Q: How does a small protein cover greasy leucines and phenylalanines while satisfying the charged arginines beside them? That is the problem at this site on RNA polymerase subunit sigma-70 from Bacteroidia.

The target sequence is: MYDEQQILDQLKEGDEDIFLFLFHKYYKDLVLFAGTILSDRRDICEDIVQNVFLDLWSRRCSISIKTSLKGFFLQSVRNGCLDELRHSKVVRAHADYVAFLGNDMDSLTEQYILHSDLEFRLKEGLNAMPEEYRQAFELNRIHGLKYREIAANLQVSERTIEERIGKALKFLRHYLRDFFLWILFLLYL

The starting minibinder is: MLTKRQKLRILDAMVKAIKNAGGRISEATLQEFLEYLKSIISPELYEEYLKKFREIQKKNPDPEDTFFDFFLYLLYPYEKREEAAQ

Structure prediction before any mutation:
Amino acid sequence: MYDEQQILDQLKEGDEDIFLFLFHKYYKDLVLFAGTILSDRRDICEDIVQNVFLDLWSRRCSISIKTSLKGFFLQSVRNGCLDELRHSKVVRAHADYVAFLGNDMDSLTEQYILHSDLEFRLKEGLNAMPEEYRQAFELNRIHGLKYREIAANLQVSERTIEERIGKALKFLRHYLRDFFLWILFLLYL
Amino acid sequence: MLTKRQKLRILDAMVKAIKNAGGRISEATLQEFLEYLKSIISPELYEEYLKKFREIQKKNPDPEDTFFDFFLYLLYPYEKREEAAQ
């Protein structure tokens, strides 16, 4: 089991590899978390998360982490989002939502990280499959079209759409199994 | 339609079920997952999802295929074709 104090000591020593490891491990998940607060304004969310990592690196010798490292990142991003909301005079309901989310930082952080990695893997699977399968899947699942409507749109039979959706599902199951094996690998470590 | 919070809870439950099963998805894994789902959504929505689960299971009876196909349905709901009320 990796000791968080050991990670912090390596950061204080200027270990760029451990910094890059932390960045790659958490960046996408923290951007997703920021998006739940700022209503998916991706460019601003990325700036906030980038600043969290820049501050971590710049202040690595003097920083004190009193909670888990995951909790530190989540709290830092949350504070950046709250600052952004105050500057933009955002609706009070967003601030109430953020307060509600702060009750279980470690469990919530793990859930957001896992969910973001799952969505990334599914997007990879969609981009990797043959276009005709992806088109049928997206029309059905993203755009809400029924098989009859998709068949008319793509000028094929409903049976062909059923077959394409089935093949798309089989392809995505492969990516889910790879994600599943990756999860077991992480848990085994 | 599942909320973002419900989707996160379902993902966490999926990881825990897979961990408890030692990486093999069995019929018991499916039952555990269905009981959890029943606990976090309304009875009306659960009955709708259970109906869909049975449909998926009949098409692909392998427990792992059923599990992942049903999970994909929960994340990305769909309608195969219109009811026969034409």

A: Binder helices 1 and 4 cover the hydrophobic surface, binder E64, D65 and D69 pair with target R173 and R177, and a trailing loop runs past target R141 and K146. All structures and outcomes here come from computation, not experiment.

Q: Will K80E with R81D let the binder engage the target more strongly?

A: Yes, in the prediction, and this becomes the best design so far. In the loop, position 80 loses its backbone hydrogen bond to target Y147, and salt bridges to target E162 and R148 disappear. D81 now rests against target K146 and Y147. Acidic side chains may suit that lysine, though neither substitution is isolated.

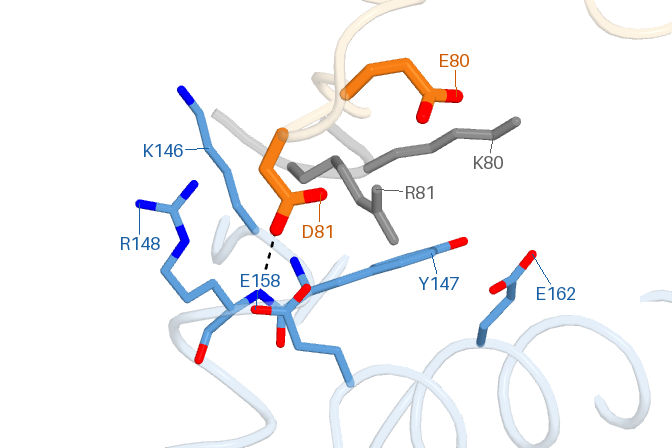
K80E and R81D near target K146, Y147 and R148, with old side chains gray, new ones orange and target residues blue. Throughout, dashed lines are the polar contacts of just the one model drawn; the text counts only contacts that most of the models share.

Q: Which way do L11M and D65M shift affinity?

A: Likely far downward, with no reliable binding arrangement. L11 on helix 1 ordinarily nestles among target L114, H115, L118 and F180, while D65 on helix 4 pairs with target R173. Methionine changes the shape of one and removes the charge of the other, and either could matter.

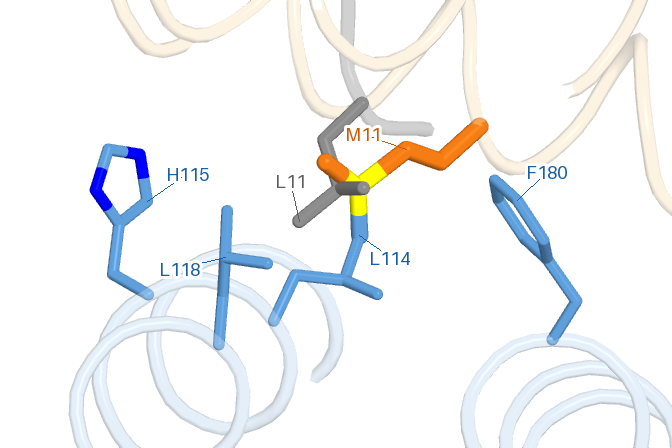
L11M beside target L114, H115, L118 and F180.

Q: With V15I and P77Y, how does the binder compare with the best design so far?

A: It is predicted to bind far worse, and its placement becomes uncertain. V15 on helix 1 meets target F180 and I183, while P77 only grazes target R141. Proline restricts the backbone, so replacing it may unsettle the loop.

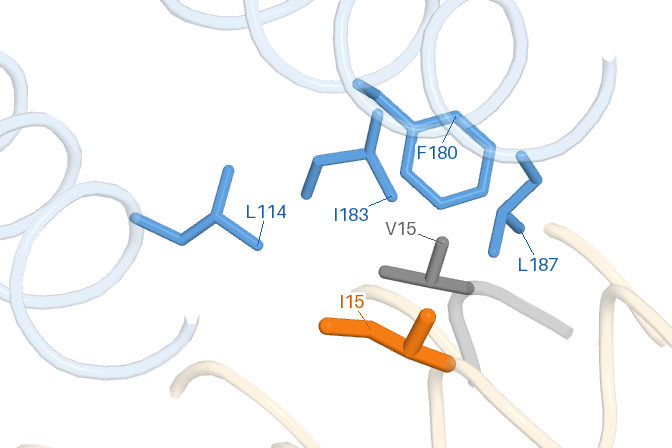
V15I beside target F180 and I183.

Q: Would you expect R5V and Y78E to loosen the hold?

A: Yes, the modelled hold loosens. R5 on helix 1 skims target L108, whereas V5 meets target T36. In the loop, E78 keeps the tyrosine's contact with target R141 and adds a salt bridge. Elsewhere, binder F71 loses target F180. The new charge pair apparently cannot offset what is given up.

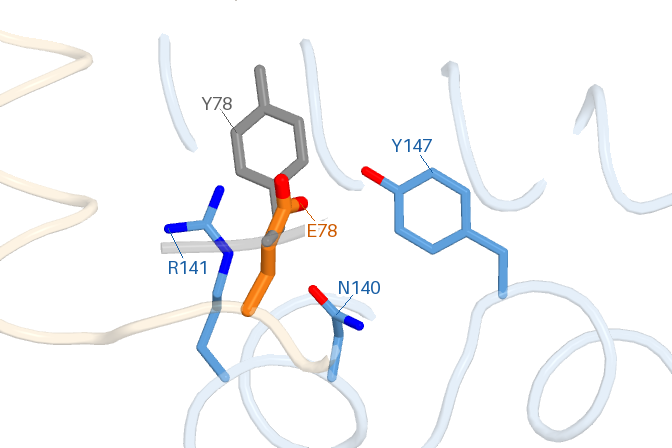
Y78E beside target N140, R141 and Y147.

Q: Are L11A and F71L bad news for binding?

A: Yes, predicted binding weakens. A11 keeps target L114 but no longer reaches H115, L118 or F180. On helix 4, L71 keeps target L176 and F180 but also loses L118. The smaller side chains probably leave this hydrophobic patch underfilled.

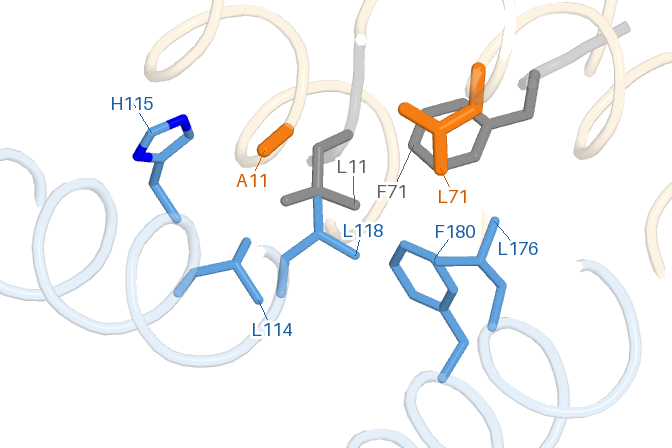
L11A and F71L among target L114, H115, L118, L176 and F180.

Q: Will L11N with E80G strengthen engagement?

A: No, it is predicted to be far weaker, with no dependable fit. Asparagine brings a polar amide to the leucine's largely hydrophobic seat, which is probably costly. E80 only brushes target K146, though glycine could also slacken the loop.

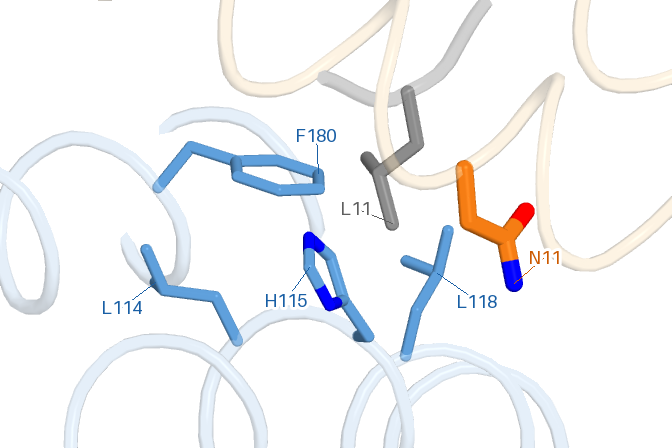
L11N beside target L114, H115, L118 and F180.

Q: Where does affinity go with Y76F and D81R?

A: It likely drops sharply, and the binder cannot be placed with confidence. In the loop, Y76 lies against target F137 and R141 and hydrogen-bonds to R141 through a backbone group, while D81 meets target K146 and Y147. Losing the hydroxyl, or bringing positive charge near that lysine, could be responsible.

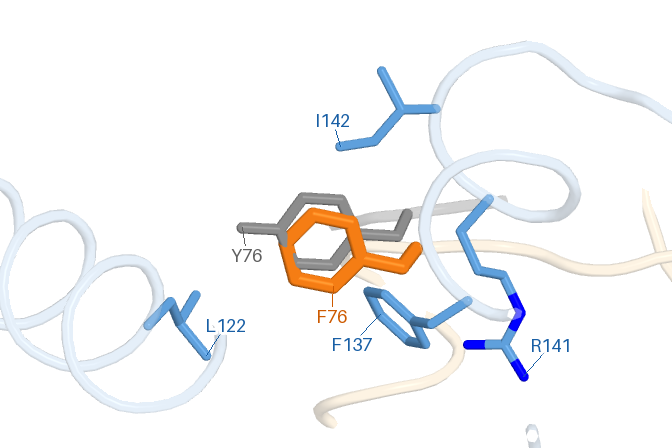
Y76F beside target L122, F137, R141 and I142.

Q: How does A21N compare with the best design so far?

A: It is predicted to bind better and is carried forward. Neither residue at this helix 1 position makes lasting contact with the target. Nearby, binder K19 trades contact with target L184 for a backbone hydrogen bond to Y188, so the benefit may be indirect.

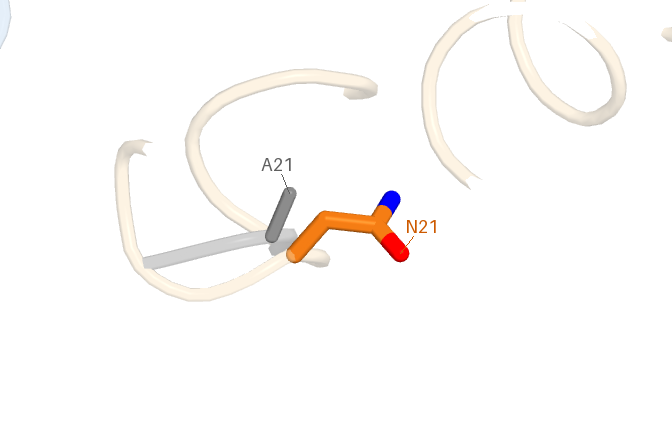
A21N, with the old binder laid onto the new pose and no target residue close enough to draw.

Q: Should F68L loosen the hold?

A: Yes, the computed hold is looser. On helix 4, both residues touch target R173, L176, R177 and F180, so the contacts alone do not explain it. The broad aromatic ring may fill that space more fully.

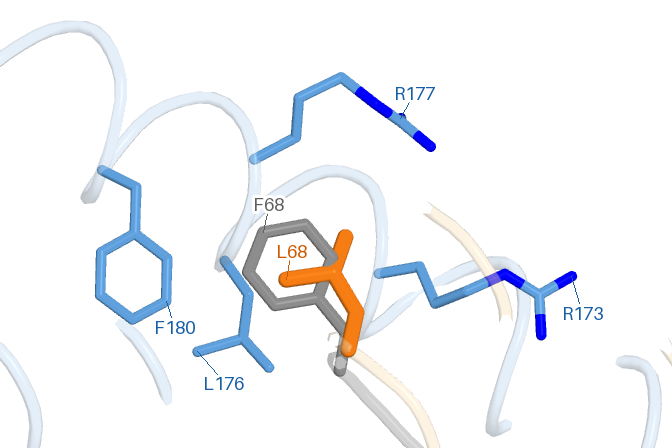
F68L among target R173, L176, R177 and F180.

Q: Are V15I and L30I bad news?

A: Neither good nor bad in the prediction, and the pair is not kept. I15 meets target F180 and I183 just as valine does, and position 30 on helix 2 stays off the interface. Isoleucine seems tolerated at 15, which points to P77Y in the earlier mutant.

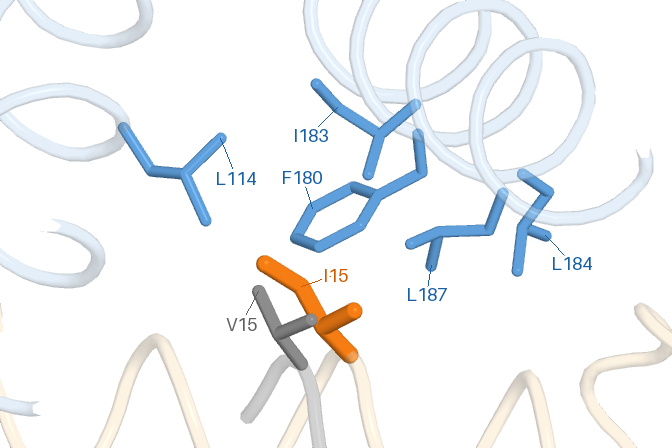
V15I near target F180, I183 and L184.

Q: Will D12S and Y76D make the binder engage more strongly?

A: No, far less strongly by prediction, with no trustworthy arrangement. D12 on helix 1 scarcely reaches target Q111, but Y76 lies against target L122, F137 and R141. A short, charged aspartate probably cannot replace a ring there.

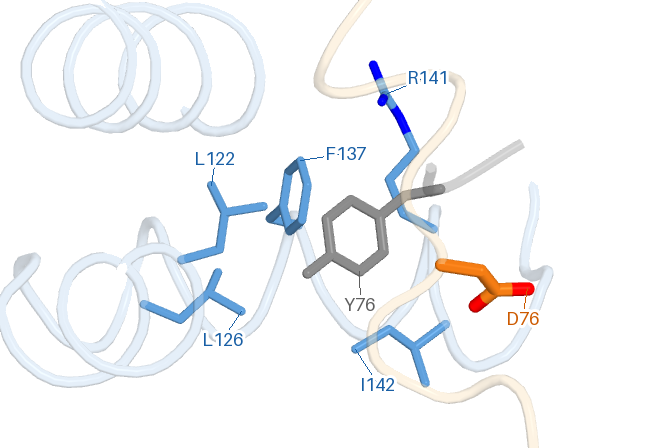
Y76D, with the mutant laid onto the earlier design's pose, near target L122, F137 and R141.

Q: In which direction does L8M move affinity?

A: Neither; affinity is likely about unchanged, and leucine stays. On helix 1, methionine keeps target Q111 and H115 but loses Y112, while binder K19 loses target Y188. A flexible hydrophobic chain seems an adequate substitute.

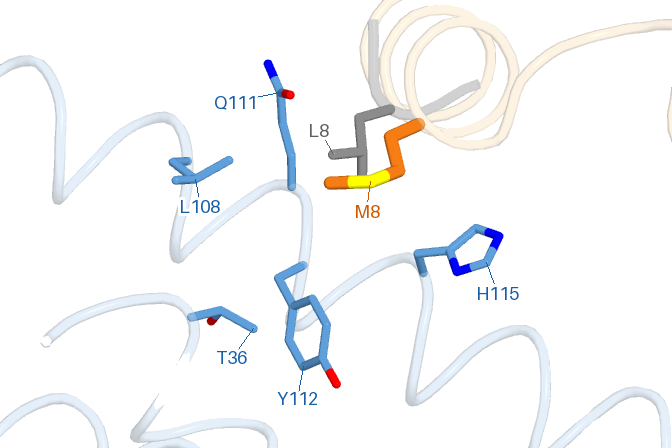
L8M beside target Q111, Y112 and H115.

Q: After Q31K and L45E, how does binding compare?

A: It is predicted to be comparable, and neither is kept. These positions on helices 2 and 3 have no persistent target contact before or after. Binder K19 loses its hydrogen bond to target Y188, suggesting that bond matters little.

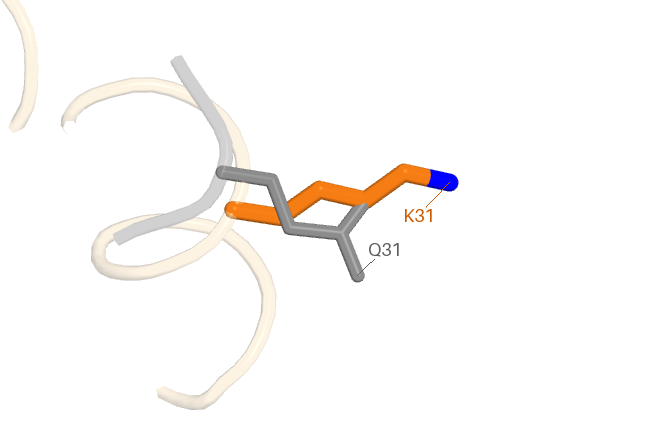
Q31K, with no target residue close enough to draw.

Q: Would you expect K4L and V15I to loosen the hold?

A: No, the modelled hold tightens, and both are carried forward. K4 on helix 1 has no regular partner, but L4 reaches target L32, T36 and Y112. Binder R5 gains target L108 and a salt bridge to D104, while binder K19 loses target Y188. I15 keeps valine's contacts, so the new hydrophobic patch is a plausible cause, although K4L is not isolated.

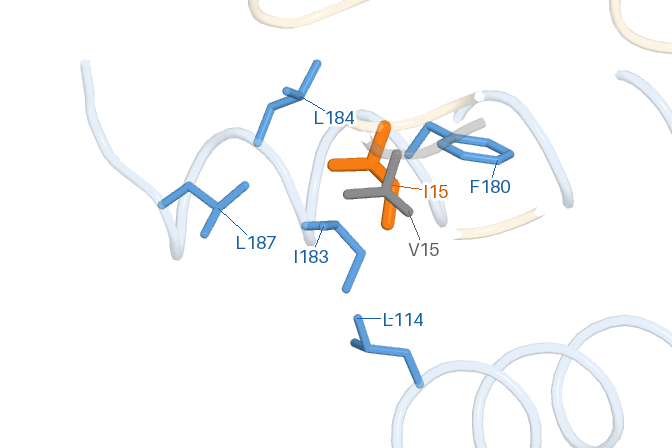
V15I near target L114, F180 and I183.

Q: Do Y73R and E82A spell trouble for binding?

A: Yes, predicted binding is far worse, and no convincing complex emerges. Y73 on helix 4 only grazes target R141 and loop residue E82 has no stable partner, so contacts explain little. Both substitutions make the binder more positive, perhaps unfavorably near the target's basic residues.

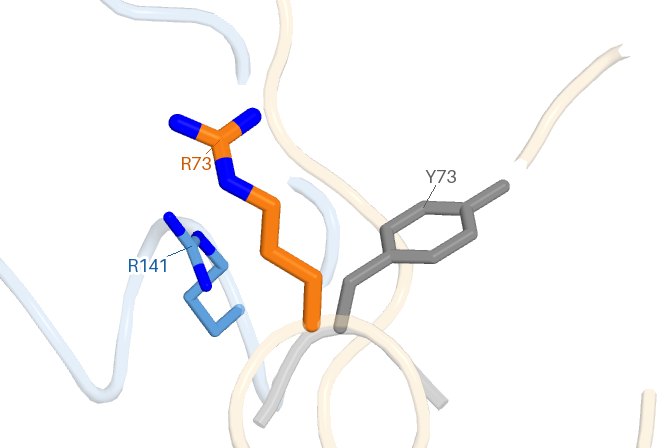
Y73R beside target R141.

Q: Will L8M with D12A give stronger engagement?

A: Yes, stronger binding is predicted, and both are kept. M8 retains leucine's contacts with target Q111, Y112 and H115 and adds L108. A12 touches target Q111 as aspartate does. Since L8M alone changes little earlier, the gain may depend on removing the aspartate or on the leucine now at binder position 4.

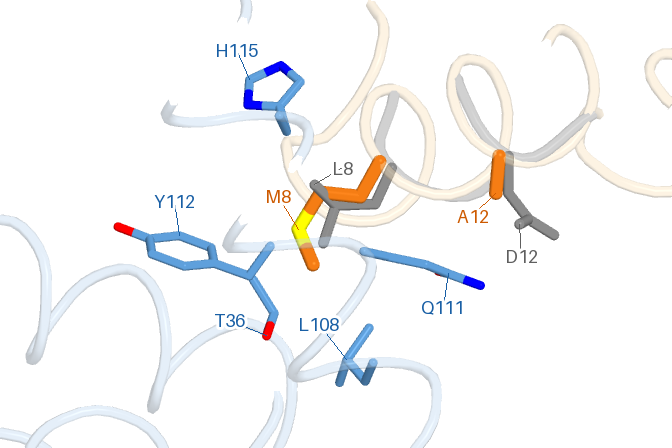
L8M and D12A near target L108, Q111, Y112 and H115.

Q: Which way do K19A and F71L shift affinity?

A: Likely neither way, so they are not kept. Position 19 on helix 1 stays at the fringe, near target L184 and Y188. L71 keeps target L176 and swaps L118 for F180, amid small gains and losses elsewhere. This tolerance suggests L11A is the costlier part of the earlier pairing.

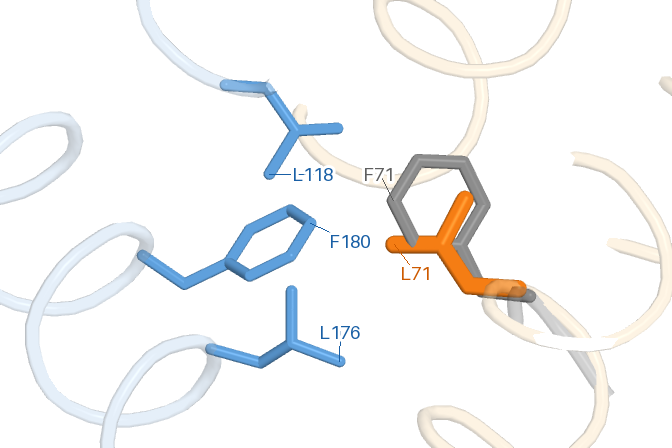
F71L beside target L118, L176 and F180.

Q: Which design comes out best overall?

A: The one carrying K4L, L8M, D12A, V15I, A21N, K80E and R81D. It is predicted to bind far better than the start, with a confidently modelled interface.

Its sequence is: MLTLRQKMRILAAMIKAIKNNGGRISEATLQEFLEYLKSIISPELYEEYLKKFREIQKKNPDPEDTFFDFFLYLLYPYEEDEEAAQ

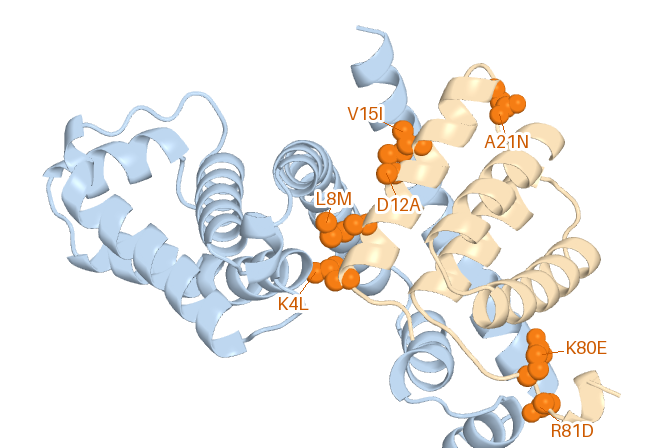
The whole final complex, with the target pale blue, the binder pale orange and side chains that differ from the start as orange spheres.

Q: What does this target want from a binder?

A: The predictions favor a long hydrophobic face on helix 1: L4 and M8 around target Y112, leucine at 11 against target L114 and L118, and I15 and I18 against target F180. On helix 4 they favor aromatic F68 and hydrophobic side chains at 71 and 72 around target L176, with acidic E64, D65 and D69 facing target R173 and R177. In the loop they favor tyrosines at 76 and 78 beside target R141, proline between them and an acidic tail, where E83 pairs with target R148, although D81 sits near the like charge of target E158.

They disfavor shrinking binder F68. Less certainly, because those substitutions come in pairs, they also disfavor small or polar residues at 11, replacing Y76 or P77, removing the charge at 65, and adding positive charge in or beside the loop.